# A nanobody series against an Agaricomycetidae SHSP domain

The binder covers a surface made largely of β-strand residues, bordered by a short helical segment and by loops, on an SHSP (small heat shock protein) domain-containing protein from Agaricomycetidae.

Target sequence: MQVVTLPYKHTLDVDLPSEIRPEMVTISAKKGDRLDIVADAWHKENDCHYEWQIRFPPHDIDMSSVHAKVTEGHLTIDVQRRRSTR

Starting nanobody: EVQLVESGGGLVQPGGSLRLSCAASGFTISSYIMSWVRQAPGKGLEWIGRIYGSGSTGYNPSLQSLVTISRDNSKNTLYLQMNSLRAEDTATYYCARNTGSPFIYDYWGQGTTVTVSS

A model of the two together, with the target as the first chain:
């Protein structure tokens, strides 16, 4: 997983193994500062479980802004950063 | 306070049917994408399906002939109907609220356990 931090957003880039279809991806956004990314290949004989976790500084991001897309075996997650006056 | 509470799990015979319920509070379920996800013992998370605010549904292709998701907006309740259950359907079943995208969940229920055994 690669994380690119810009002034107004973070972009997370995850290469998806070939056995992972888009519907096999679960992103959990609890408590406003952590993303848990889980990919499970349900129909493989082997345990095909992949996890990525990222925690942001308190109040750094707007969790309601999280957007994810899957293209050609690649997962991109964008999250907006909160503008801080303090 | 957002809460999701699943119910309706239990022991069922192979070939049987079961309907699970998910009572939502603290938000209006028709304003969100809602999903069912399951986890078999010792396995990872398996997405079952989702229902959109419009009432349209999408399903895991391997399960779509066996499951139906519906909701009752007046009761703020999500349902999962499961038919032709087999031992491999033994799992903890969760409802979850999506936020902004069908892949992203911000609230999960505690789960209800379904055991398929003779």

Numbering is sequential along each chain, not by an antibody scheme. In the binder's CDR3 loop, Phe103 and Tyr105 make backbone hydrogen bonds to the target strand carrying Ile27 and Ala29. Binder framework residues Leu45, Glu46, Trp47 and Asn60 gather around target Trp42, while binder Trp108 meets target Thr26 and Ser28.

Every structure and binding effect here, however plausible, is computed rather than measured. Each candidate is built on the best design so far, called the template.

## 1. Ile104Val + Tyr105Ile

Binder Ile104 rests against target Ile27, Val66, His67 and Ala68, and the side chain of Tyr105 lies on target Thr26. The interaction made by this candidate is predicted to lose strength against the template. No reliable pose emerges, and this comparison alone cannot separate the two mutations. The starting design remains the template.

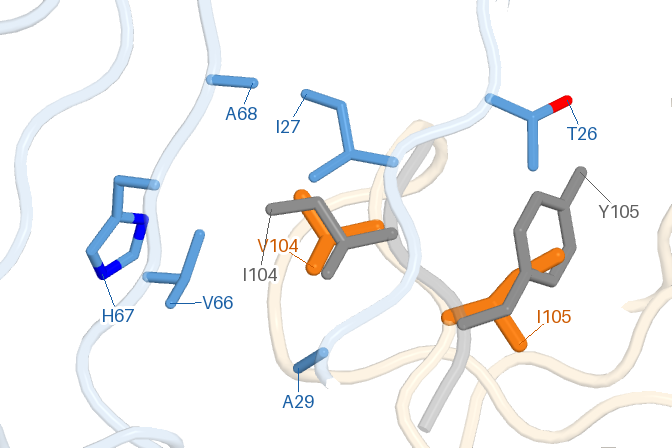
Ile104Val + Tyr105Ile near target Thr26, Ile27 and Val66, with old side chains gray, new ones orange and target residues blue. Each close-up shows one of several predicted models, with close polar atoms joined by dashes; the text counts only contacts that most of the models share.

## 2. Ile104Val

Ile104, which spans target Ile27 and Val66 through Ala68, now changes alone. Per the model, binding moves sharply upward, and this candidate becomes the template.

Val104 keeps target Ile27 and Val66 but gives up His67 and Ala68, and binder Phe103 now reaches Ala68. The loop may settle better with valine's shape than with isoleucine's. The result also points to Tyr105Ile as the harmful mutation in candidate 1.

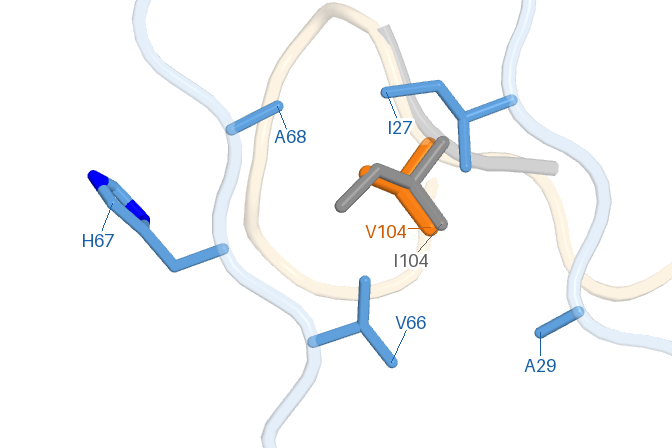
Ile104Val among target Ile27, Val66, His67 and Ala68.

## 3. Val104Arg

Val104 sits against the nonpolar side chains of target Ile27 and Val66. With arginine there, the binder is expected to hold the target far more loosely than the template does. The model cannot place it with confidence, plausibly because a charged group is costly to bury in a hydrophobic patch. Valine stays.

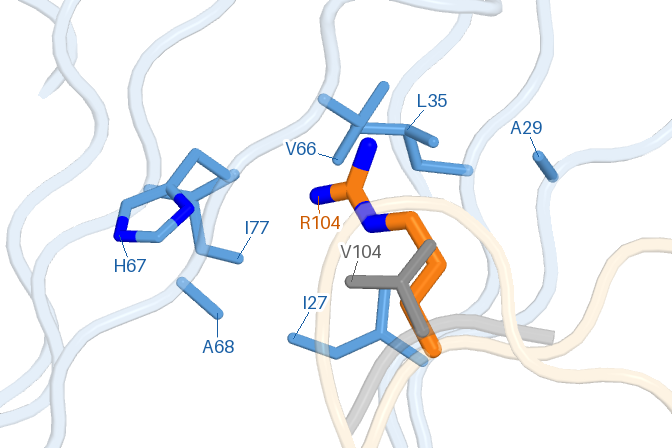
Val104Arg laid onto the template's pose, near target Ile27, Leu35 and Val66.

## 4. Asp106Phe

Binder Asp106 only grazes target Ala29. The phenylalanine variant's computed interaction is much weaker than the template's, with no dependable pose, and the mutation is dropped. So faint a contact does not explain the loss; aspartate may instead help maintain the shape of CDR3.

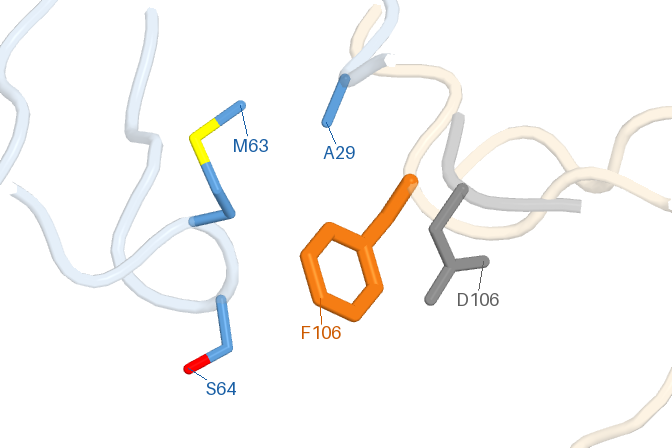
Asp106Phe beside target Ala29, Met63 and Ser64.

## 5. Val104Trp

The largest aromatic side chain replaces the valine touching target Ile27 and Val66. Modelled binding moves steeply downward relative to the template, which is kept. No convincing complex results. Hydrophobic character alone seems insufficient, and the broad double ring may not fit the space this loop leaves it.

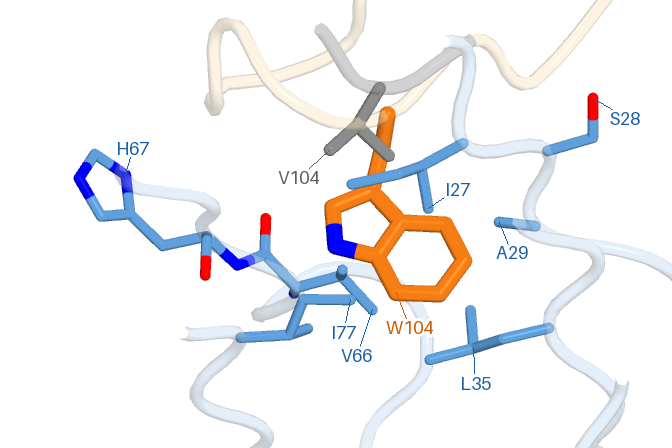
Val104Trp overlaid on the template's pose, with target Ile27, Leu35, Val66 and Ile77.

## 6. Val104Glu

The same valine, between target Ile27 and Val66, becomes an acid. The binder is predicted to grip far more loosely than the template, and its placement is uncertain. Both charges have now fared badly, suggesting that the difficulty is removing any charged group from water here. The template is unchanged.

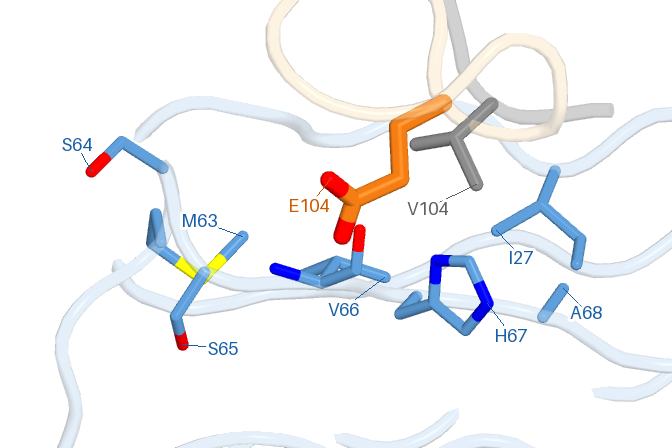
Val104Glu laid onto the template's pose, near target Ile27, Met63 and Val66.

## 7. Ser101Arg

Binder Ser101 lies against target His67. The arginine variant's predicted interaction loses a great deal of strength against the template, so serine stays. There is no trustworthy pose to inspect, but a long, positive side chain could crowd the histidine, or repel it if it is protonated.

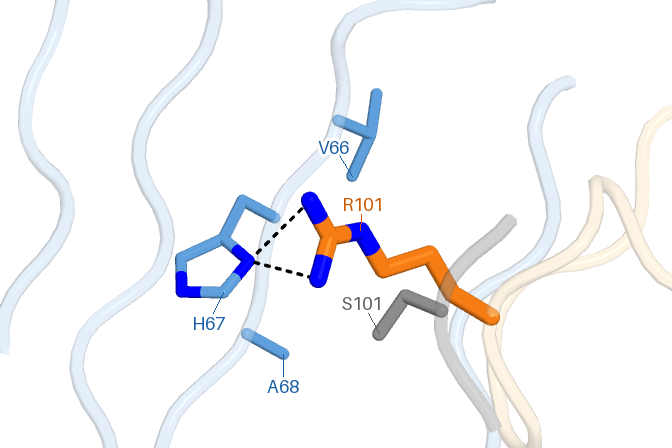
Ser101Arg next to target Val66, His67 and Ala68.

## 8. Asp106Ile

A branched, nonpolar residue replaces the aspartate that brushes target Ala29. Per the model, binding falls far below the template's, and the mutation is set aside. The complex is poorly defined. With aromatic and aliphatic replacements behaving alike, loss of the small acidic group is a plausible common cause.

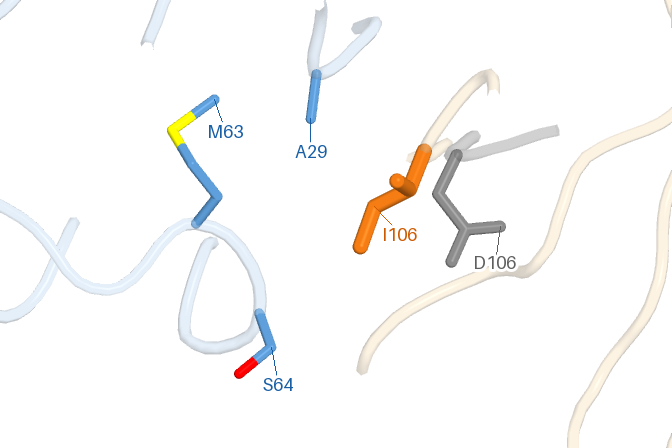
Asp106Ile with target Ala29, Met63 and Ser64.

## 9. Thr99Ile

Binder Thr99 makes only glancing contact with target Val66. After mutation to isoleucine, the binder is expected to hold on about as tightly as the template does. Ile99 skims target Ala29, Met63, Ser64 and Val66, probably burying too little surface to matter. Threonine is retained.

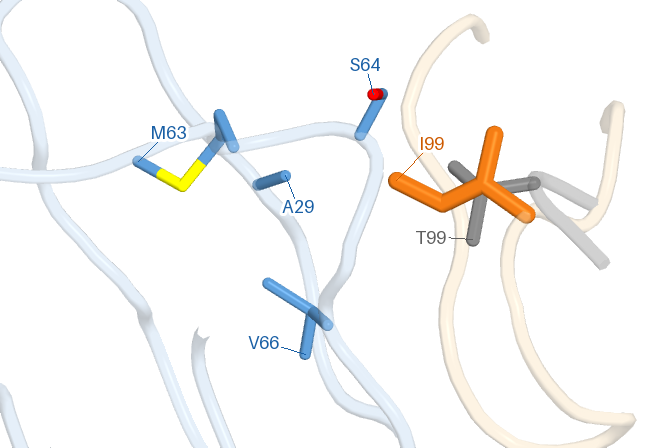
Thr99Ile near target Ala29, Met63, Ser64 and Val66.

## 10. Tyr105Leu

Tyr105 covers target Thr26 while its backbone pairs with target Ile27 and Ala29. The leucine variant's modelled interaction is far weaker than the template's and yields no reliable pose. Leucine could in principle make the same backbone bonds, so the tyrosine side chain likely matters, perhaps by bracing the paired strands. Tyrosine stays.

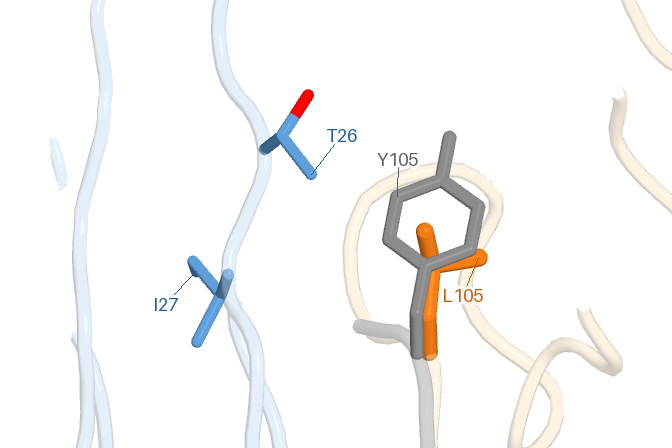
Tyr105Leu beside target Thr26 and Ile27.

## 11. Ser101Asp

The serine resting on target His67 becomes aspartate. Computed binding moves upward, and this candidate, which also carries Val104, becomes the template.

Asp101 contacts target His67 and Ala68, forming hydrogen bonds to His67 and to the backbone of Ala68. Binder Phe103 loses its contact with Ala68. The new polar anchoring appears to outweigh that loss, and a carboxylate is well suited to accepting a bond from an exposed backbone NH.

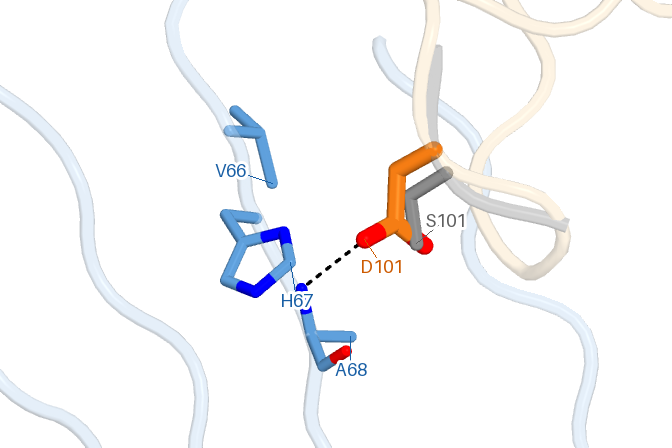
Ser101Asp alongside target Val66, His67 and Ala68.

## 12. Phe103Leu + Val104Tyr

Phe103 touches target Val70 and pairs with the backbone of Ile27, while Val104 rests on target Ile27 and Val66. After both mutations, the binder is predicted to hold the target more tightly than the template does. Both are carried forward.

Leu103 keeps the backbone bond and trades target Val70 for Pro22 and Ala68. Tyr104 retains valine's partners, adds target Ala29, Leu35 and Met63, and hydrogen-bonds to the Met63 backbone. Binder Asp101 loses its hydrogen bond to target His67.

Tyrosine may fill the hydrophobic patch while finding a partner for its hydroxyl, and the smaller leucine may give the loop room to adjust. Neither mutation is tested alone, so the credit belongs to the pair.

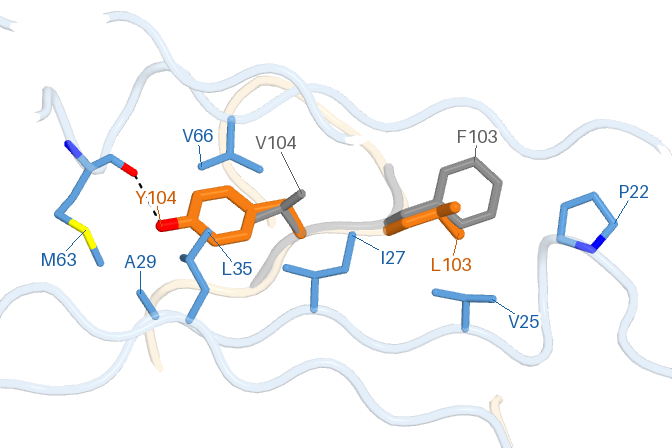
Phe103Leu + Val104Tyr among target Pro22, Ile27, Ala29, Leu35, Met63 and Val66.

## 13. Gly100Gln + Tyr105Asn

Binder Gly100 scarcely reaches target His67, and Tyr105 lies along target Thr26, Ile27 and Ala29. This variant's predicted interaction loses much of the template's strength, and neither mutation is kept. No clear pose is found. Removing the tyrosine ring could be enough, given earlier candidates, but losing glycine's flexibility may also contribute.

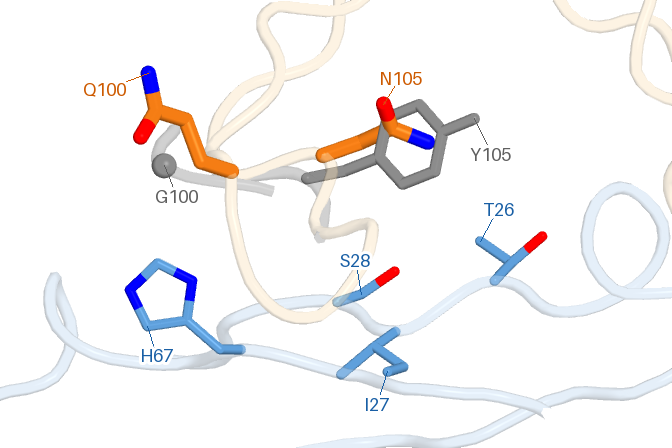
Gly100Gln + Tyr105Asn overlaid on the template's pose, with target Thr26, Ile27, Ser28 and His67.

## 14. Asp101Glu

Asp101 touches target His67 and Ala68 and bonds to the latter's backbone. Per the model, binding with glutamate moves neither up nor down. Glu101 makes the same contacts, suggesting that the site accommodates an acid of either length. The template keeps aspartate.

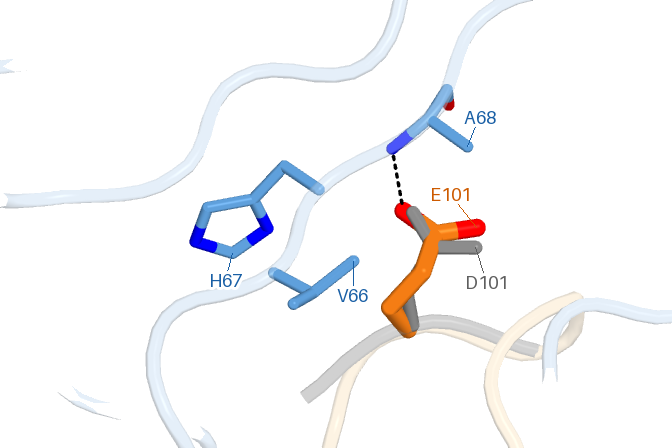
Asp101Glu next to target Val66, His67 and Ala68.

## 15. Asp101Pro + Tyr105Gly

These mutations replace the acid bonded to target Ala68 and the ring lying on target Thr26. The binder is expected to hold on far more loosely than the template, and the pair is discarded. Its position cannot be assigned confidently. Proline restricts the backbone and glycine loosens it, so either could disturb the loop as well as remove contacts.

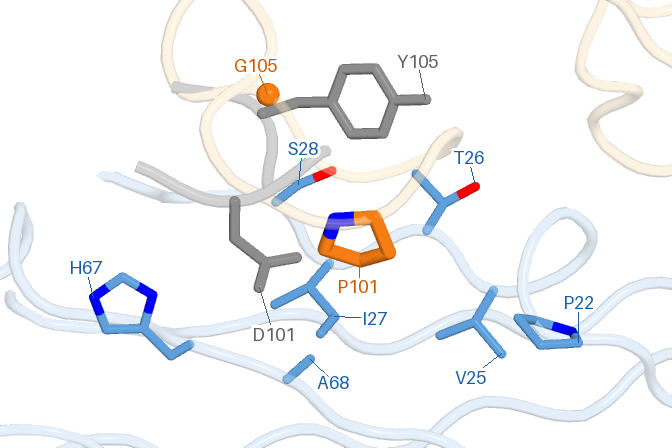
Asp101Pro + Tyr105Gly laid onto the template's pose, near target Thr26, Ile27, His67 and Ala68.

## 16. Leu103Asp

Leu103 nestles against target Pro22 and Ala68, with its backbone bonded to Ile27. The aspartate variant's computed interaction is far weaker than the template's, and no credible pose remains. A carboxylate probably pays heavily for leaving water to sit among these nonpolar neighbours. Leucine stays.

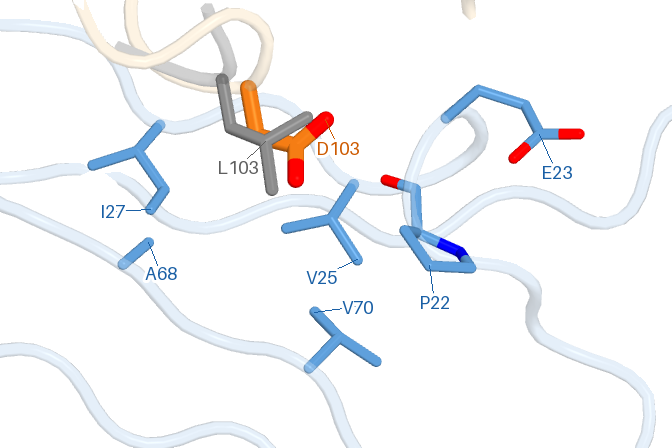
Leu103Asp overlaid on the template's pose, with target Pro22, Ile27, Ala68 and Val70.

## 17. Asp106Leu

Leucine replaces Asp106, which has little contact beyond a light touch on target Ala29. Modelled binding moves far downward from the template's, without a settled pose, so aspartate is retained. The contacts again offer no explanation, and a role in loop shape remains a conjecture.

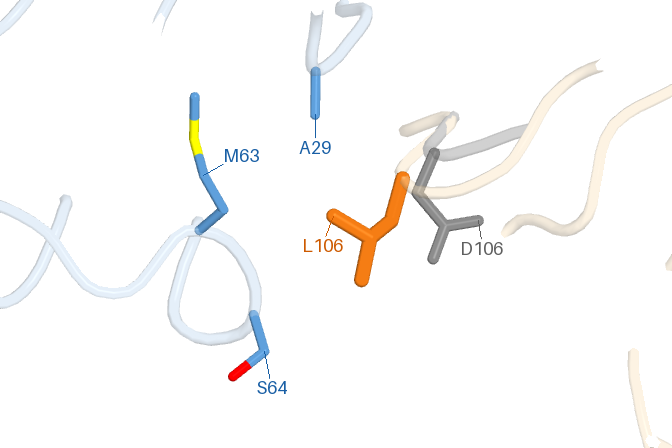
Asp106Leu near target Ala29, Met63 and Ser64.

## The best design and what the target wants

Candidate 12 ranks best overall. It differs from the start by Ser101Asp + Phe103Leu + Ile104Tyr, has a confidently modelled interface, and is predicted to bind far better.

Final sequence: EVQLVESGGGLVQPGGSLRLSCAASGFTISSYIMSWVRQAPGKGLEWIGRIYGSGSTGYNPSLQSLVTISRDNSKNTLYLQMNSLRAEDTATYYCARNTGDPLYYDYWGQGTTVTVSS

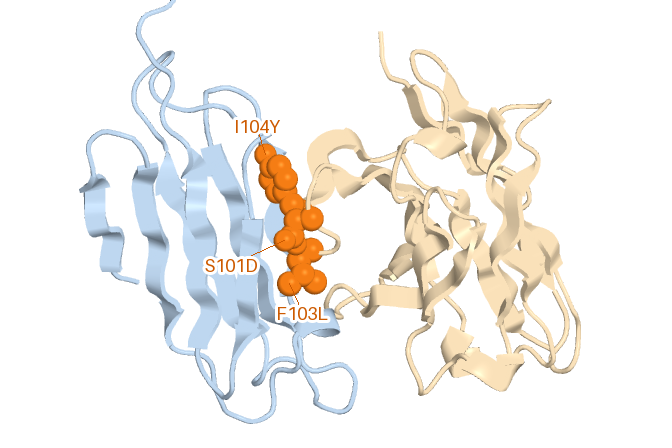
The whole final complex, with the target pale blue, the binder pale orange and the side chains that differ from the start as orange spheres.

The predictions favor a CDR3 that pairs its backbone with target Ile27 and Ala29 through binder positions 103 and 105. They favor a nonpolar side chain at 103, where aspartate is costly, and tyrosine at 105 over target Thr26; every candidate lacking that tyrosine ranks below its template.

At binder position 104, facing target Ile27 and Val66, valine is preferred to isoleucine, and tyrosine together with Leu103 does best. Arginine, glutamate and tryptophan, each tested beside Phe103, are strongly disfavored. At 101, the predictions favor aspartate or glutamate bonding to the backbone of target Ala68, and argue against arginine.

Light contact does not guarantee freedom to mutate: binder position 99 tolerates isoleucine, yet predicted binding drops sharply with each hydrophobic replacement of Asp106. The framework contacts around target Trp42 appear in both the starting and final designs, but their side-chain preferences remain untested.